# Designing a minibinder against an HPt domain-containing protein

The target is an HPt domain-containing protein from Burkholderiales.

Target sequence: MKQFFHTLTGLQGGIGLYKEGIDEFLLSHGYPRYKEEVEAIRDGLEDLGLYEVVRGAIDRSEVLVREGQFEEAEMLVLEANRKLSKASGVDDDLRRLYKSAND

Starting binder: GREGEREREREREREREKREEKELLTAKLLFMIDAILDFFLDAKRWFRGQGDEGEEEKERKIAALAEKVAEAIEFLLARIRAIQ

Predicted complex (target, then binder):
Amino acid sequence: MKQFFHTLTGLQGGIGLYKEGIDEFLLSHGYPRYKEEVEAIRDGLEDLGLYEVVRGAIDRSEVLVREGQFEEAEMLVLEANRKLSKASGVDDDLRRLYKSAND
Amino acid sequence: GREGEREREREREREREKREEKELLTAKLLFMIDAILDFFLDAKRWFRGQGDEGEEEKERKIAALAEKVAEAIEFLLARIRAIQ
């Protein structure tokens, strides 16, 4: 769950970066990988009630990236990521991780 | 008295909650920087592995992405400094 959240956060930031060739990377490598990763944790997402939200955001943002609508794609991933962060307990883990690093 | 002690306890609780919210926001921004760097490294590796493009074109795409990543990281670092 935490590693997938890290990957999804990277996708959110990556979509937000406008540049040549990023859609080639996303469509040829990123999205196939993200789909595999979400299916690997499907049971955990279903237990949280978040599978359809997260899978839907991945699928719909892929369509938007193909259409060149990167800002809308980023917003879909952002919304899913906020729900995952809140529901999964990752916020508490992040607080402990970075608090310890700063001590 | 007692009423004053309860009010000081509530104030300490509110201060603790505010501090914890700032710590969480800082942690999320640092996590986002790390995630963006991992995204960039994955993309860089992928571009270098493509066989259909010339080496100069691949490095140009990597350099363009690196510039945007650096800008995003500087923005996130500025947000972190503003919290402190």
């Amino acid at each position: 769950m935490k590693q997938f959240f890290h990957t999804l956060t990277g996708l959110q930031g990556g979509i937000g970066l406008y540049k040549e060739g990023i859609d080639e990377f996303l469509l040829s490598h990123g999205y196939p990988r993200y789909k595999e990763e979400v299916e690997a944790i499907r049971d955990g997402l279903e237990d949280l009630g978040l599978y359809e939200v997260v899978r839907g955001a991945i699928d719909r943002s892929e369509v938007l990236v193909r259409e060149g609508q990167f800002e809308e794609a980023e917003m879909l991933v952002l919304e899913a990521n906020r729900k995952l962060s809140k529901a999964s307990g990752v916020d508490d883990d992040l607080r402990r991780l970075y608090k310890s690093a700063n001590d | 008295g007692r009423e004053g002690e309860r009010e000081r306890e509530r104030e300490r609780e509110r201060e603790r909650e505010k501090r914890e919210e700032k710590e969480l926001l800082t942690a999320k921004l640092l996590f986002m920087i790390d995630a963006i760097l991992d995204f960039f490294l994955d993309a860089k590796r992928w571009f270098r592995g493509q066989g259909d493009e010339g080496e100069e074109e691949k490095e140009r795409k990597i350099a363009a992405l690196a510039e945007k990543v650096a800008e995003a990281i500087e923005f996130l670092l500025a947000r972190i400094r503003a919290i402190q």

All structures and binding outcomes here are computational predictions, not laboratory measurements.

## 1. p.Asp34Glu and p.Leu65Val

Asp34, on the binder's first helix, hydrogen-bonds to target His6. Leu65, on its second helix, rests against target Lys19 and Ile22. Together, the changes are predicted to hurt binding, so we keep the starting design.

Glu34 only grazes His6, which now hydrogen-bonds to binder Asp38, and Val65 keeps Ile22 but loses Lys19. Either the longer acid or the shorter hydrophobic side chain could be the poorer fit.

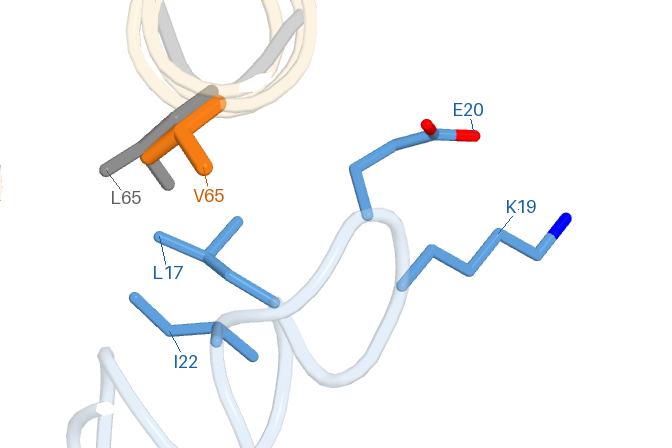
The p.Leu65Val change, with the old side chain in gray, the new one in orange, and target Leu17, Lys19, Glu20 and Ile22 in blue. Dashes in these pictures mark polar contacts in a single prediction; only those that persist from model to model count as bonds in the text.

## 2. p.Phe39Thr and p.Asp42Leu

On the binder's first helix, Phe39 lies against target Gly10, Leu11, Gly14, Ile22, Phe25 and Leu26. Binder Asp42 touches target Phe25, hydrogen-bonds to His29 and forms a salt bridge with Arg33. Versus the best design so far, this variant is predicted to be the weaker binder.

It has no reliable modelled placement on the target. Putting a hydroxyl into a nonpolar patch may be costly, as may losing the aspartate's polar bonds.

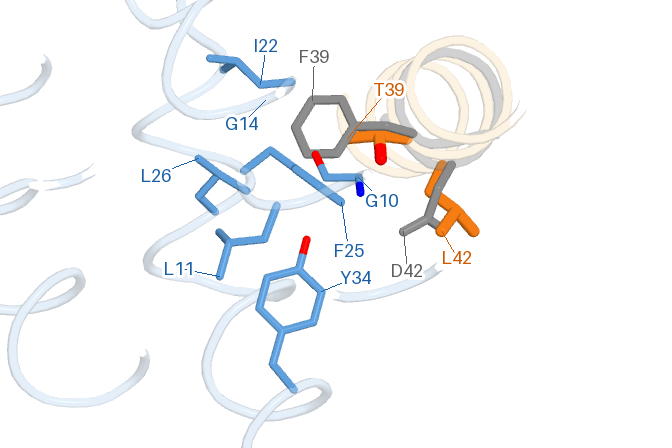
The p.Phe39Thr and p.Asp42Leu changes, with target Gly10, Leu11, Gly14, Ile22, Phe25, Leu26 and Tyr34.

## 3. p.Phe31Lys and p.Ile36Val

In the first helix, binder Phe31 contacts target Phe5, His6 and Thr9, while binder Ile36 brushes target Gly13. Think of this pair as neutral for predicted binding; neither change is carried forward.

Lys31 lies against target Leu94, and Val36 skims target Gly13 and Leu17. Among other shifts, binder Lys28 gains a hydrogen bond to target Ser85, and binder Asp38 replaces Asp34 in bonding to His6. The ring at 31 seems dispensable, though gains may be masking losses.

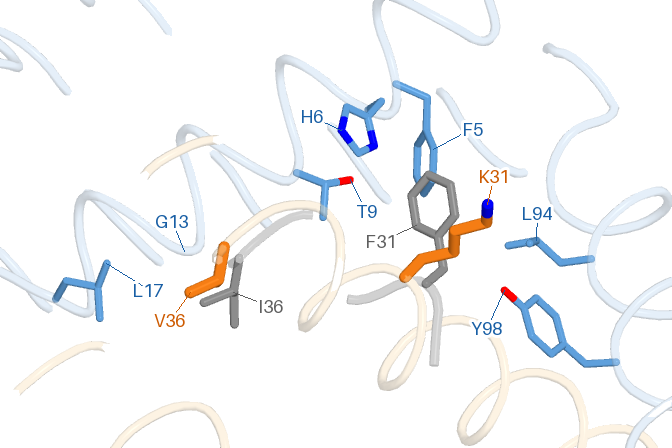
The p.Phe31Lys and p.Ile36Val changes, with target Phe5, His6, Thr9, Gly13, Leu17, Leu94 and Tyr98.

## 4. p.Leu65Asp

Here binder Leu65, which touches target Lys19 and Ile22, becomes a short acid. Computationally, the variant binds less favorably than the best design so far.

Asp65 contacts target Tyr18 and Ile22. Along the same helix, binder Lys61 loses its salt bridge to target Glu24, and binder Lys68 loses its packing against target Leu17. A carboxylate probably suits the greasy Ile22 surface poorly, unsettling its neighbors too.

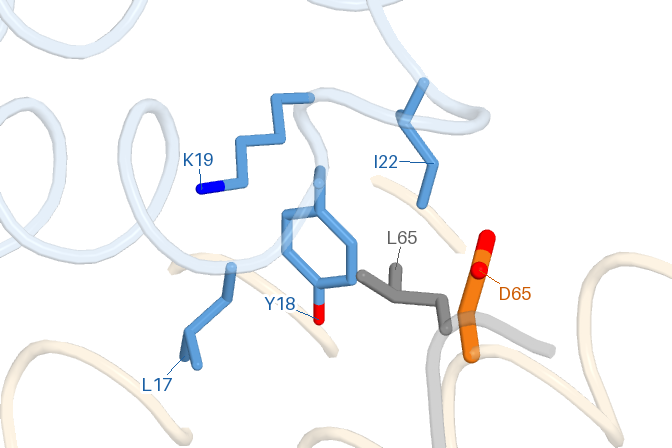
The p.Leu65Asp change, with target Leu17, Tyr18, Lys19 and Ile22.

## 5. p.Phe39Asp

Binder Phe39 now changes alone, amid the target's Gly10, Gly14 and nearby hydrophobic side chains. With p.Phe39Asp, the binder is predicted to hold the target far less tightly.

No dependable binding arrangement emerges, so we reason from chemistry. Burying a carboxylate strips away its water, and this nonpolar patch likely offers little in return.

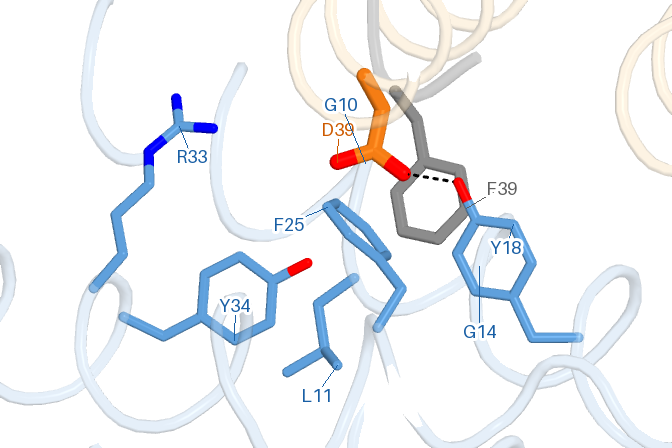
The p.Phe39Asp change, with target Gly10, Leu11, Gly14, Tyr18, Phe25, Arg33 and Tyr34.

## 6. p.Trp46Ser

Trp46, late in the binder's first helix, spreads across target Glu24, Phe25, Ser28 and His29. The p.Trp46Ser change is predicted to hurt binding severely.

The complex is too uncertain to show new contacts. Tryptophan's broad indole ring can cover adjacent turns of a target helix, and a small polar serine presumably leaves most of that surface bare.

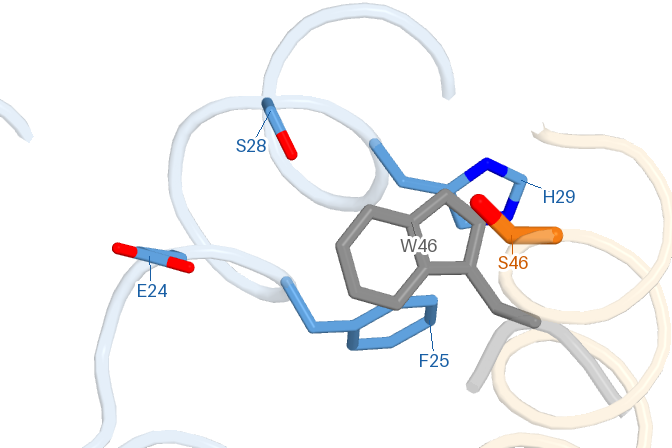
The p.Trp46Ser change, with target Glu24, Phe25, Ser28 and His29.

## 7. p.Trp46Leu and p.Lys68Trp

This variant replaces binder Trp46, over target Phe25 and its neighbors, and binder Lys68, which meets target Leu17 from the second helix. Against the best design so far, it is expected to be much the weaker binder.

Its position on the target is unresolved. Leucine may be hydrophobic without being broad enough to replace the indole, but added bulk at 68 could also contribute.

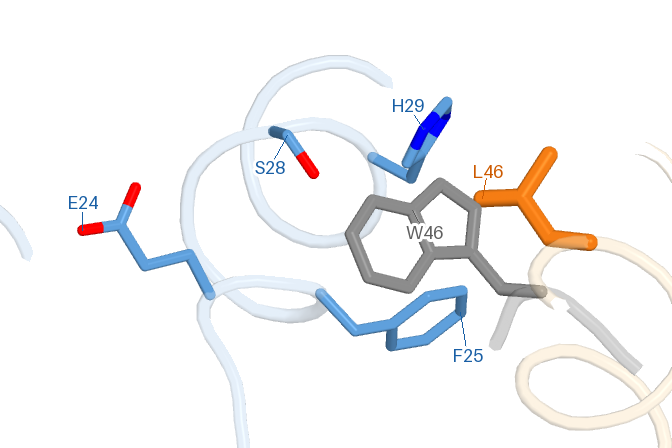
The p.Trp46Leu change, with target Glu24, Phe25, Ser28 and His29.

## 8. p.Ala43Gly and p.Trp46His

Binder Ala43 and Trp46 sit a helical turn apart, and both touch target Phe25. Think of these changes as a predicted downgrade to binding.

Neither new residue can be placed with confidence. Glycine removes a methyl group and tends to destabilize helices, while histidine offers a smaller, more polar ring. Either could loosen the fit around Phe25.

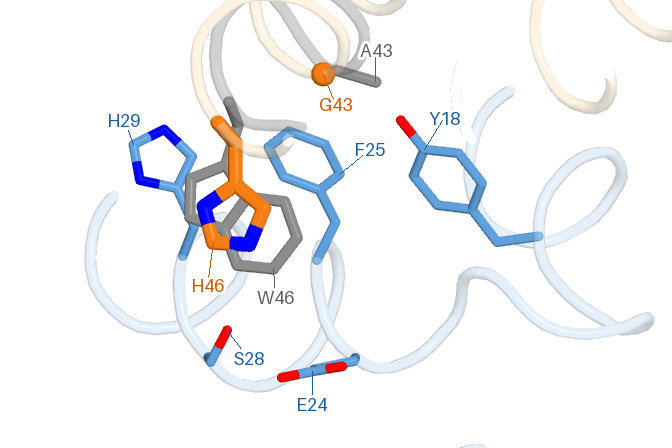
The p.Ala43Gly and p.Trp46His changes, with target Tyr18, Glu24, Phe25, Ser28 and His29.

## 9. p.Met32Val

Met32, on the binder's first helix, makes only glancing contact with target Thr9. Computationally, the variant binds comparably to the best design so far, and methionine stays.

Val32 touches Thr9 just as lightly, and binder Ala72 picks up contact with target Leu17. In this setting, position 32 probably buries too little surface for the swap to matter.

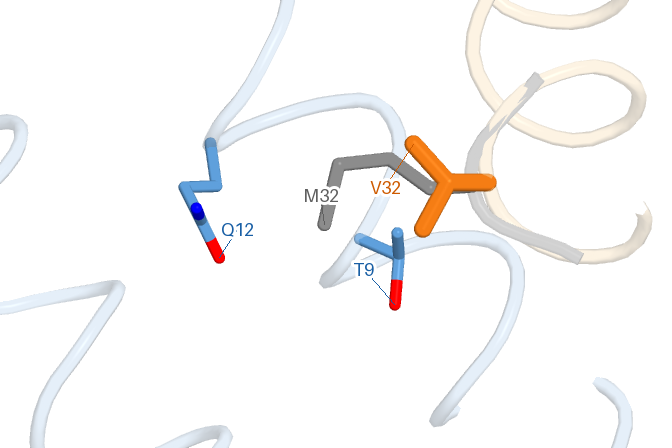
The p.Met32Val change, with target Thr9 and Gln12.

## 10. p.Ile36Leu and p.Lys68Val

Binder Ile36 just reaches target Gly13, while binder Lys68 leans on target Leu17. With both changes, the binder is predicted to bind about as tightly, and neither is kept.

Leu36 settles against Gly13 and Leu17, and binder Ala72 also meets Leu17, but Val68 scarcely reaches it. Packing gained in one place may offset packing lost in another.

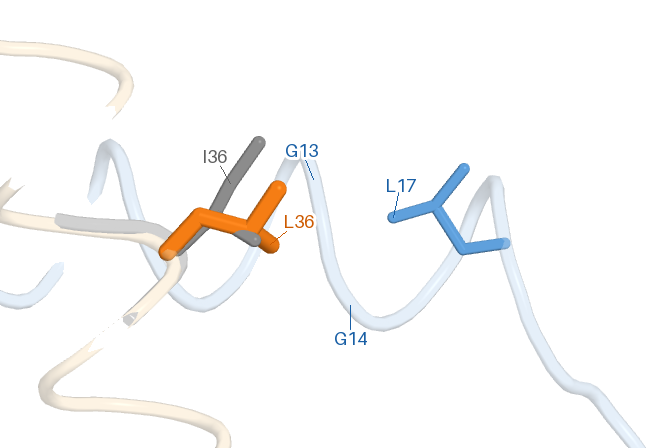
The p.Ile36Leu change, with target Gly13, Gly14 and Leu17.

## 11. p.Ala35Leu

Ala35, on the binder's first helix, sits against target His6 and Thr9. The p.Ala35Leu change is expected to hurt binding greatly.

There is no trustworthy model of the new contacts. Alanine often fits where helices approach closely, so the likely problem is crowding: leucine would push the two surfaces apart.

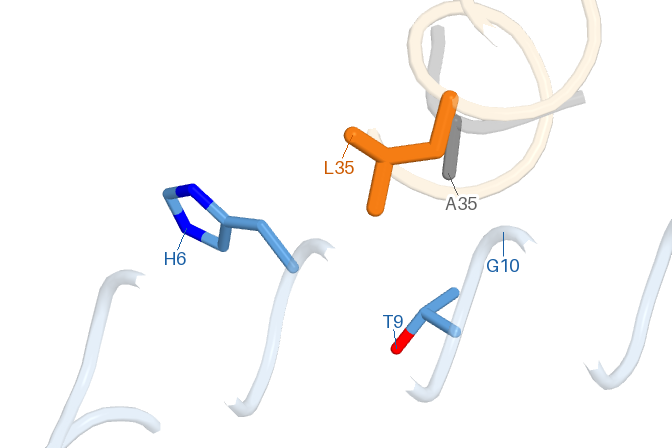
The p.Ala35Leu change, with target His6, Thr9 and Gly10.

## 12. p.Glu20Met and p.Ala27Glu

Earlier in the first helix, binder Glu20 has no persistent target contact, whereas binder Ala27 rests on target Tyr98. Versus the best design so far, this variant is modelled as the weaker binder.

Met20 likewise finds no lasting partner. Glu27 leaves Tyr98 and only brushes target Leu94, while binder Lys68 gains contact with target Tyr18. The lost packing makes position 27 the likelier cause, although the pair cannot establish that.

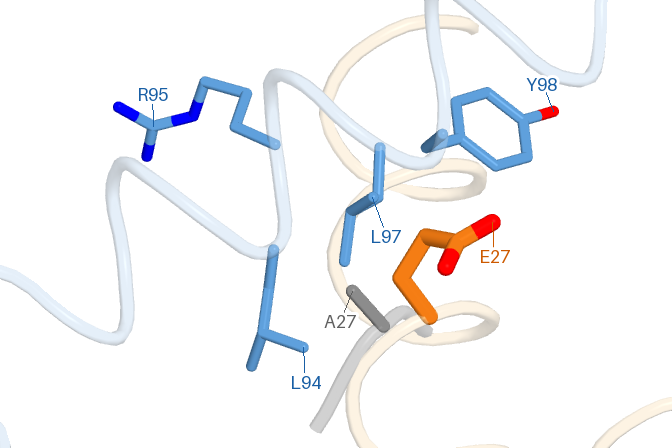
The p.Ala27Glu change, with target Leu94, Arg95, Leu97 and Tyr98.

## 13. p.Trp46Gln

A flexible amide replaces the ring of binder Trp46, which covers target Glu24, Phe25, Ser28 and His29. Think of p.Trp46Gln as a downgrade in computed binding, leaving the starting design still ahead.

As with the other replacements at 46, the bound arrangement is uncertain. The loss is milder than with serine, perhaps because glutamine fills more of the space, though it lacks the wide aromatic face.

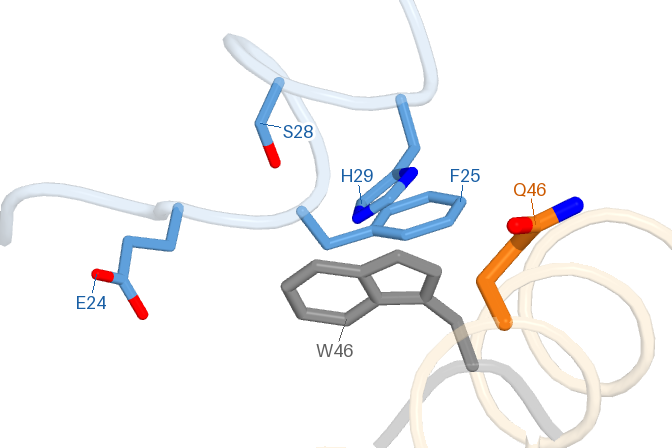
The p.Trp46Gln change, with target Glu24, Phe25, Ser28 and His29.

## 14. p.Phe31Val

Binder Phe31, against target Phe5, His6 and Thr9, becomes smaller while staying hydrophobic. Computationally, the variant binds more favorably than the best design so far, and we carry p.Phe31Val forward.

Val31 keeps Phe5 and Thr9 but releases His6. Binder Lys28 gains a hydrogen bond to target Ser85, binder Glu53 is no longer near the like-charged target Glu24, and binder Phe39 loses target Gly10 and Leu11. A compact side chain may let the helix seat better. Variant 3 also gains the Ser85 bond without a predicted benefit, so retaining Phe5 and Thr9 may matter too.

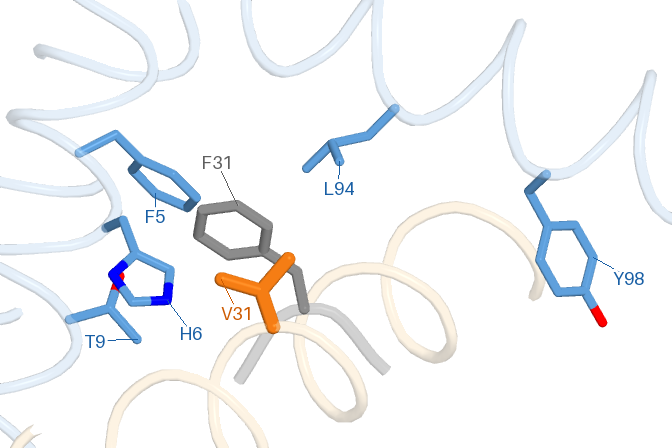
The p.Phe31Val change, with target Phe5, His6, Thr9, Leu94 and Tyr98.

## 15. p.Ala27Gly

In the design carrying Val31, binder Ala27 nestles against target Leu94. With p.Ala27Gly, the binder is predicted to bind less tightly, so alanine stays.

Gly27 makes only faint contact with target Leu94 and Tyr98. Alanine's methyl group probably supplies useful packing, and glycine's flexibility may also weaken the helix.

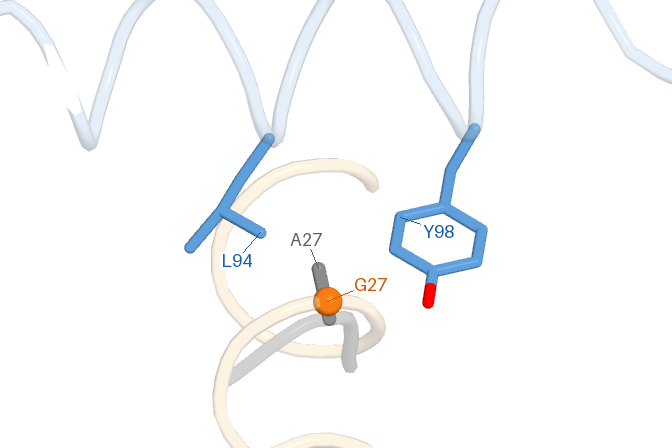
The p.Ala27Gly change, with target Leu94 and Tyr98.

## 16. p.Lys28Met and p.Ala43Lys

Binder Lys28 hydrogen-bonds to target Ser85 and pairs with the charge of target Asp91. Binder Ala43 touches target Phe25. These changes are predicted to hurt binding badly and are dropped.

Met28 trades those polar bonds for packing against target Arg82, and binder Val31 loses target Phe5. Lys43 keeps Phe25 and forms a salt bridge with target Asp23, as binder Lys68 does with target Glu20. The new ion pairs apparently cannot make up for the lost bonds at 28, the extra bulk at 43, or both.

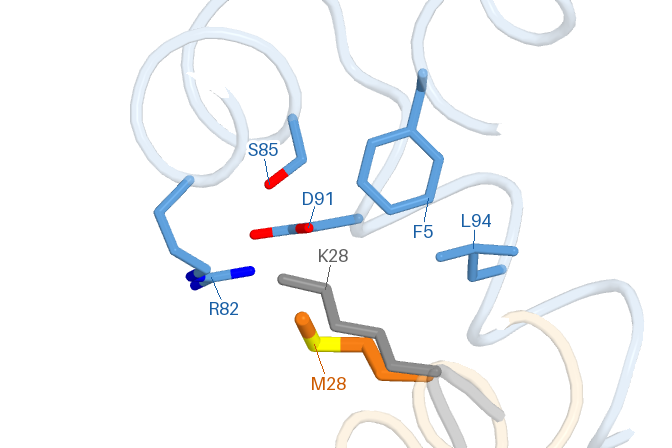
The p.Lys28Met change, with target Phe5, Arg82, Ser85, Asp91 and Leu94.

## 17. p.Phe39Val and p.Val69Glu

Binder Phe39 currently contacts target Gly14, Leu17, Phe25 and Leu26. Val69, on the binder's second helix, hardly reaches Leu17. Versus the best design so far, this variant is predicted to be a far stronger binder, and both changes are kept.

Val39 fits against target Gly10, Tyr18 and Ile22, and Glu69 also lies against Tyr18. Binder Lys28 adds packing with target Phe5 and Leu94, and binder Met32 with target Gly13. Unlike threonine or aspartate, valine shrinks position 39 while keeping it nonpolar, which may make room for Tyr18 between the binder's helices. Neither change is tested alone, so the credit belongs to the pair.

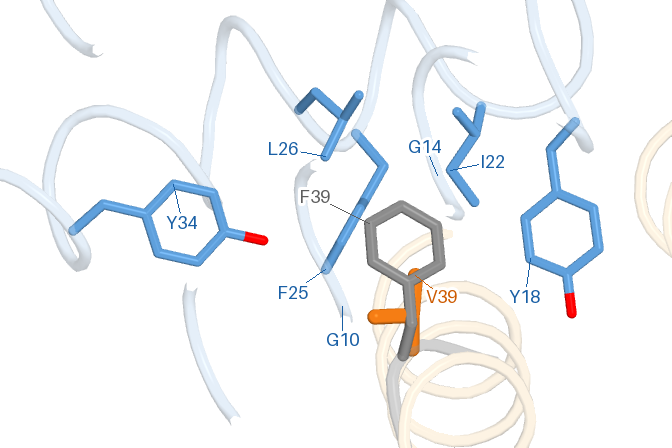
The p.Phe39Val change, with target Gly10, Gly14, Tyr18, Ile22, Phe25, Leu26 and Tyr34.

## What this target wants from a binder

The overall best design carries p.Phe31Val, p.Phe39Val and p.Val69Glu. Its interface is modelled with confidence, and its predicted binding is far better than the starting design's.

Final binder: GREGEREREREREREREKREEKELLTAKLLVMIDAILDVFLDAKRWFRGQGDEGEEEKERKIAALAEKEAEAIEFLLARIRAIQ

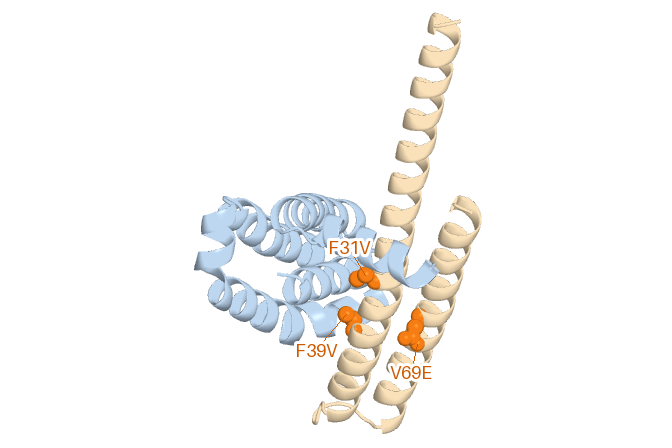
The whole final complex, with the target in pale blue, the binder in pale orange, and the side chains from p.Phe31Val, p.Phe39Val and p.Val69Glu as orange spheres.

Along the binder's first helix, the predictions favor compact nonpolar side chains: Ala27, Val31 against target Phe5 and Thr9, and Ala35 against target His6 and Thr9. The best design continues this stripe with Val39 and Ala43 against target Ile22. Bulk is favored at binder position 46, where tryptophan covers target Glu24, Phe25, Ser28 and His29. Toward the other end, binder Lys28 offers a positive charge to target Asp91 and a hydrogen bond to Ser85, though its contribution is not isolated.

On the second helix, the predictions favor hydrophobic Leu65 against target Ile22. In the final model, binder Ile36, Val39, Phe40, Leu65, Lys68 and Glu69 surround target Tyr18, while binder Ala72, Phe75 and Leu76 cover target Leu17. Val39 and Glu69 are best kept together, since that is how their predicted benefit appears.

The predictions argue against aspartate at binder positions 39 and 65, a bulky residue at 35, glycine at 27, and giving up the tryptophan at 46.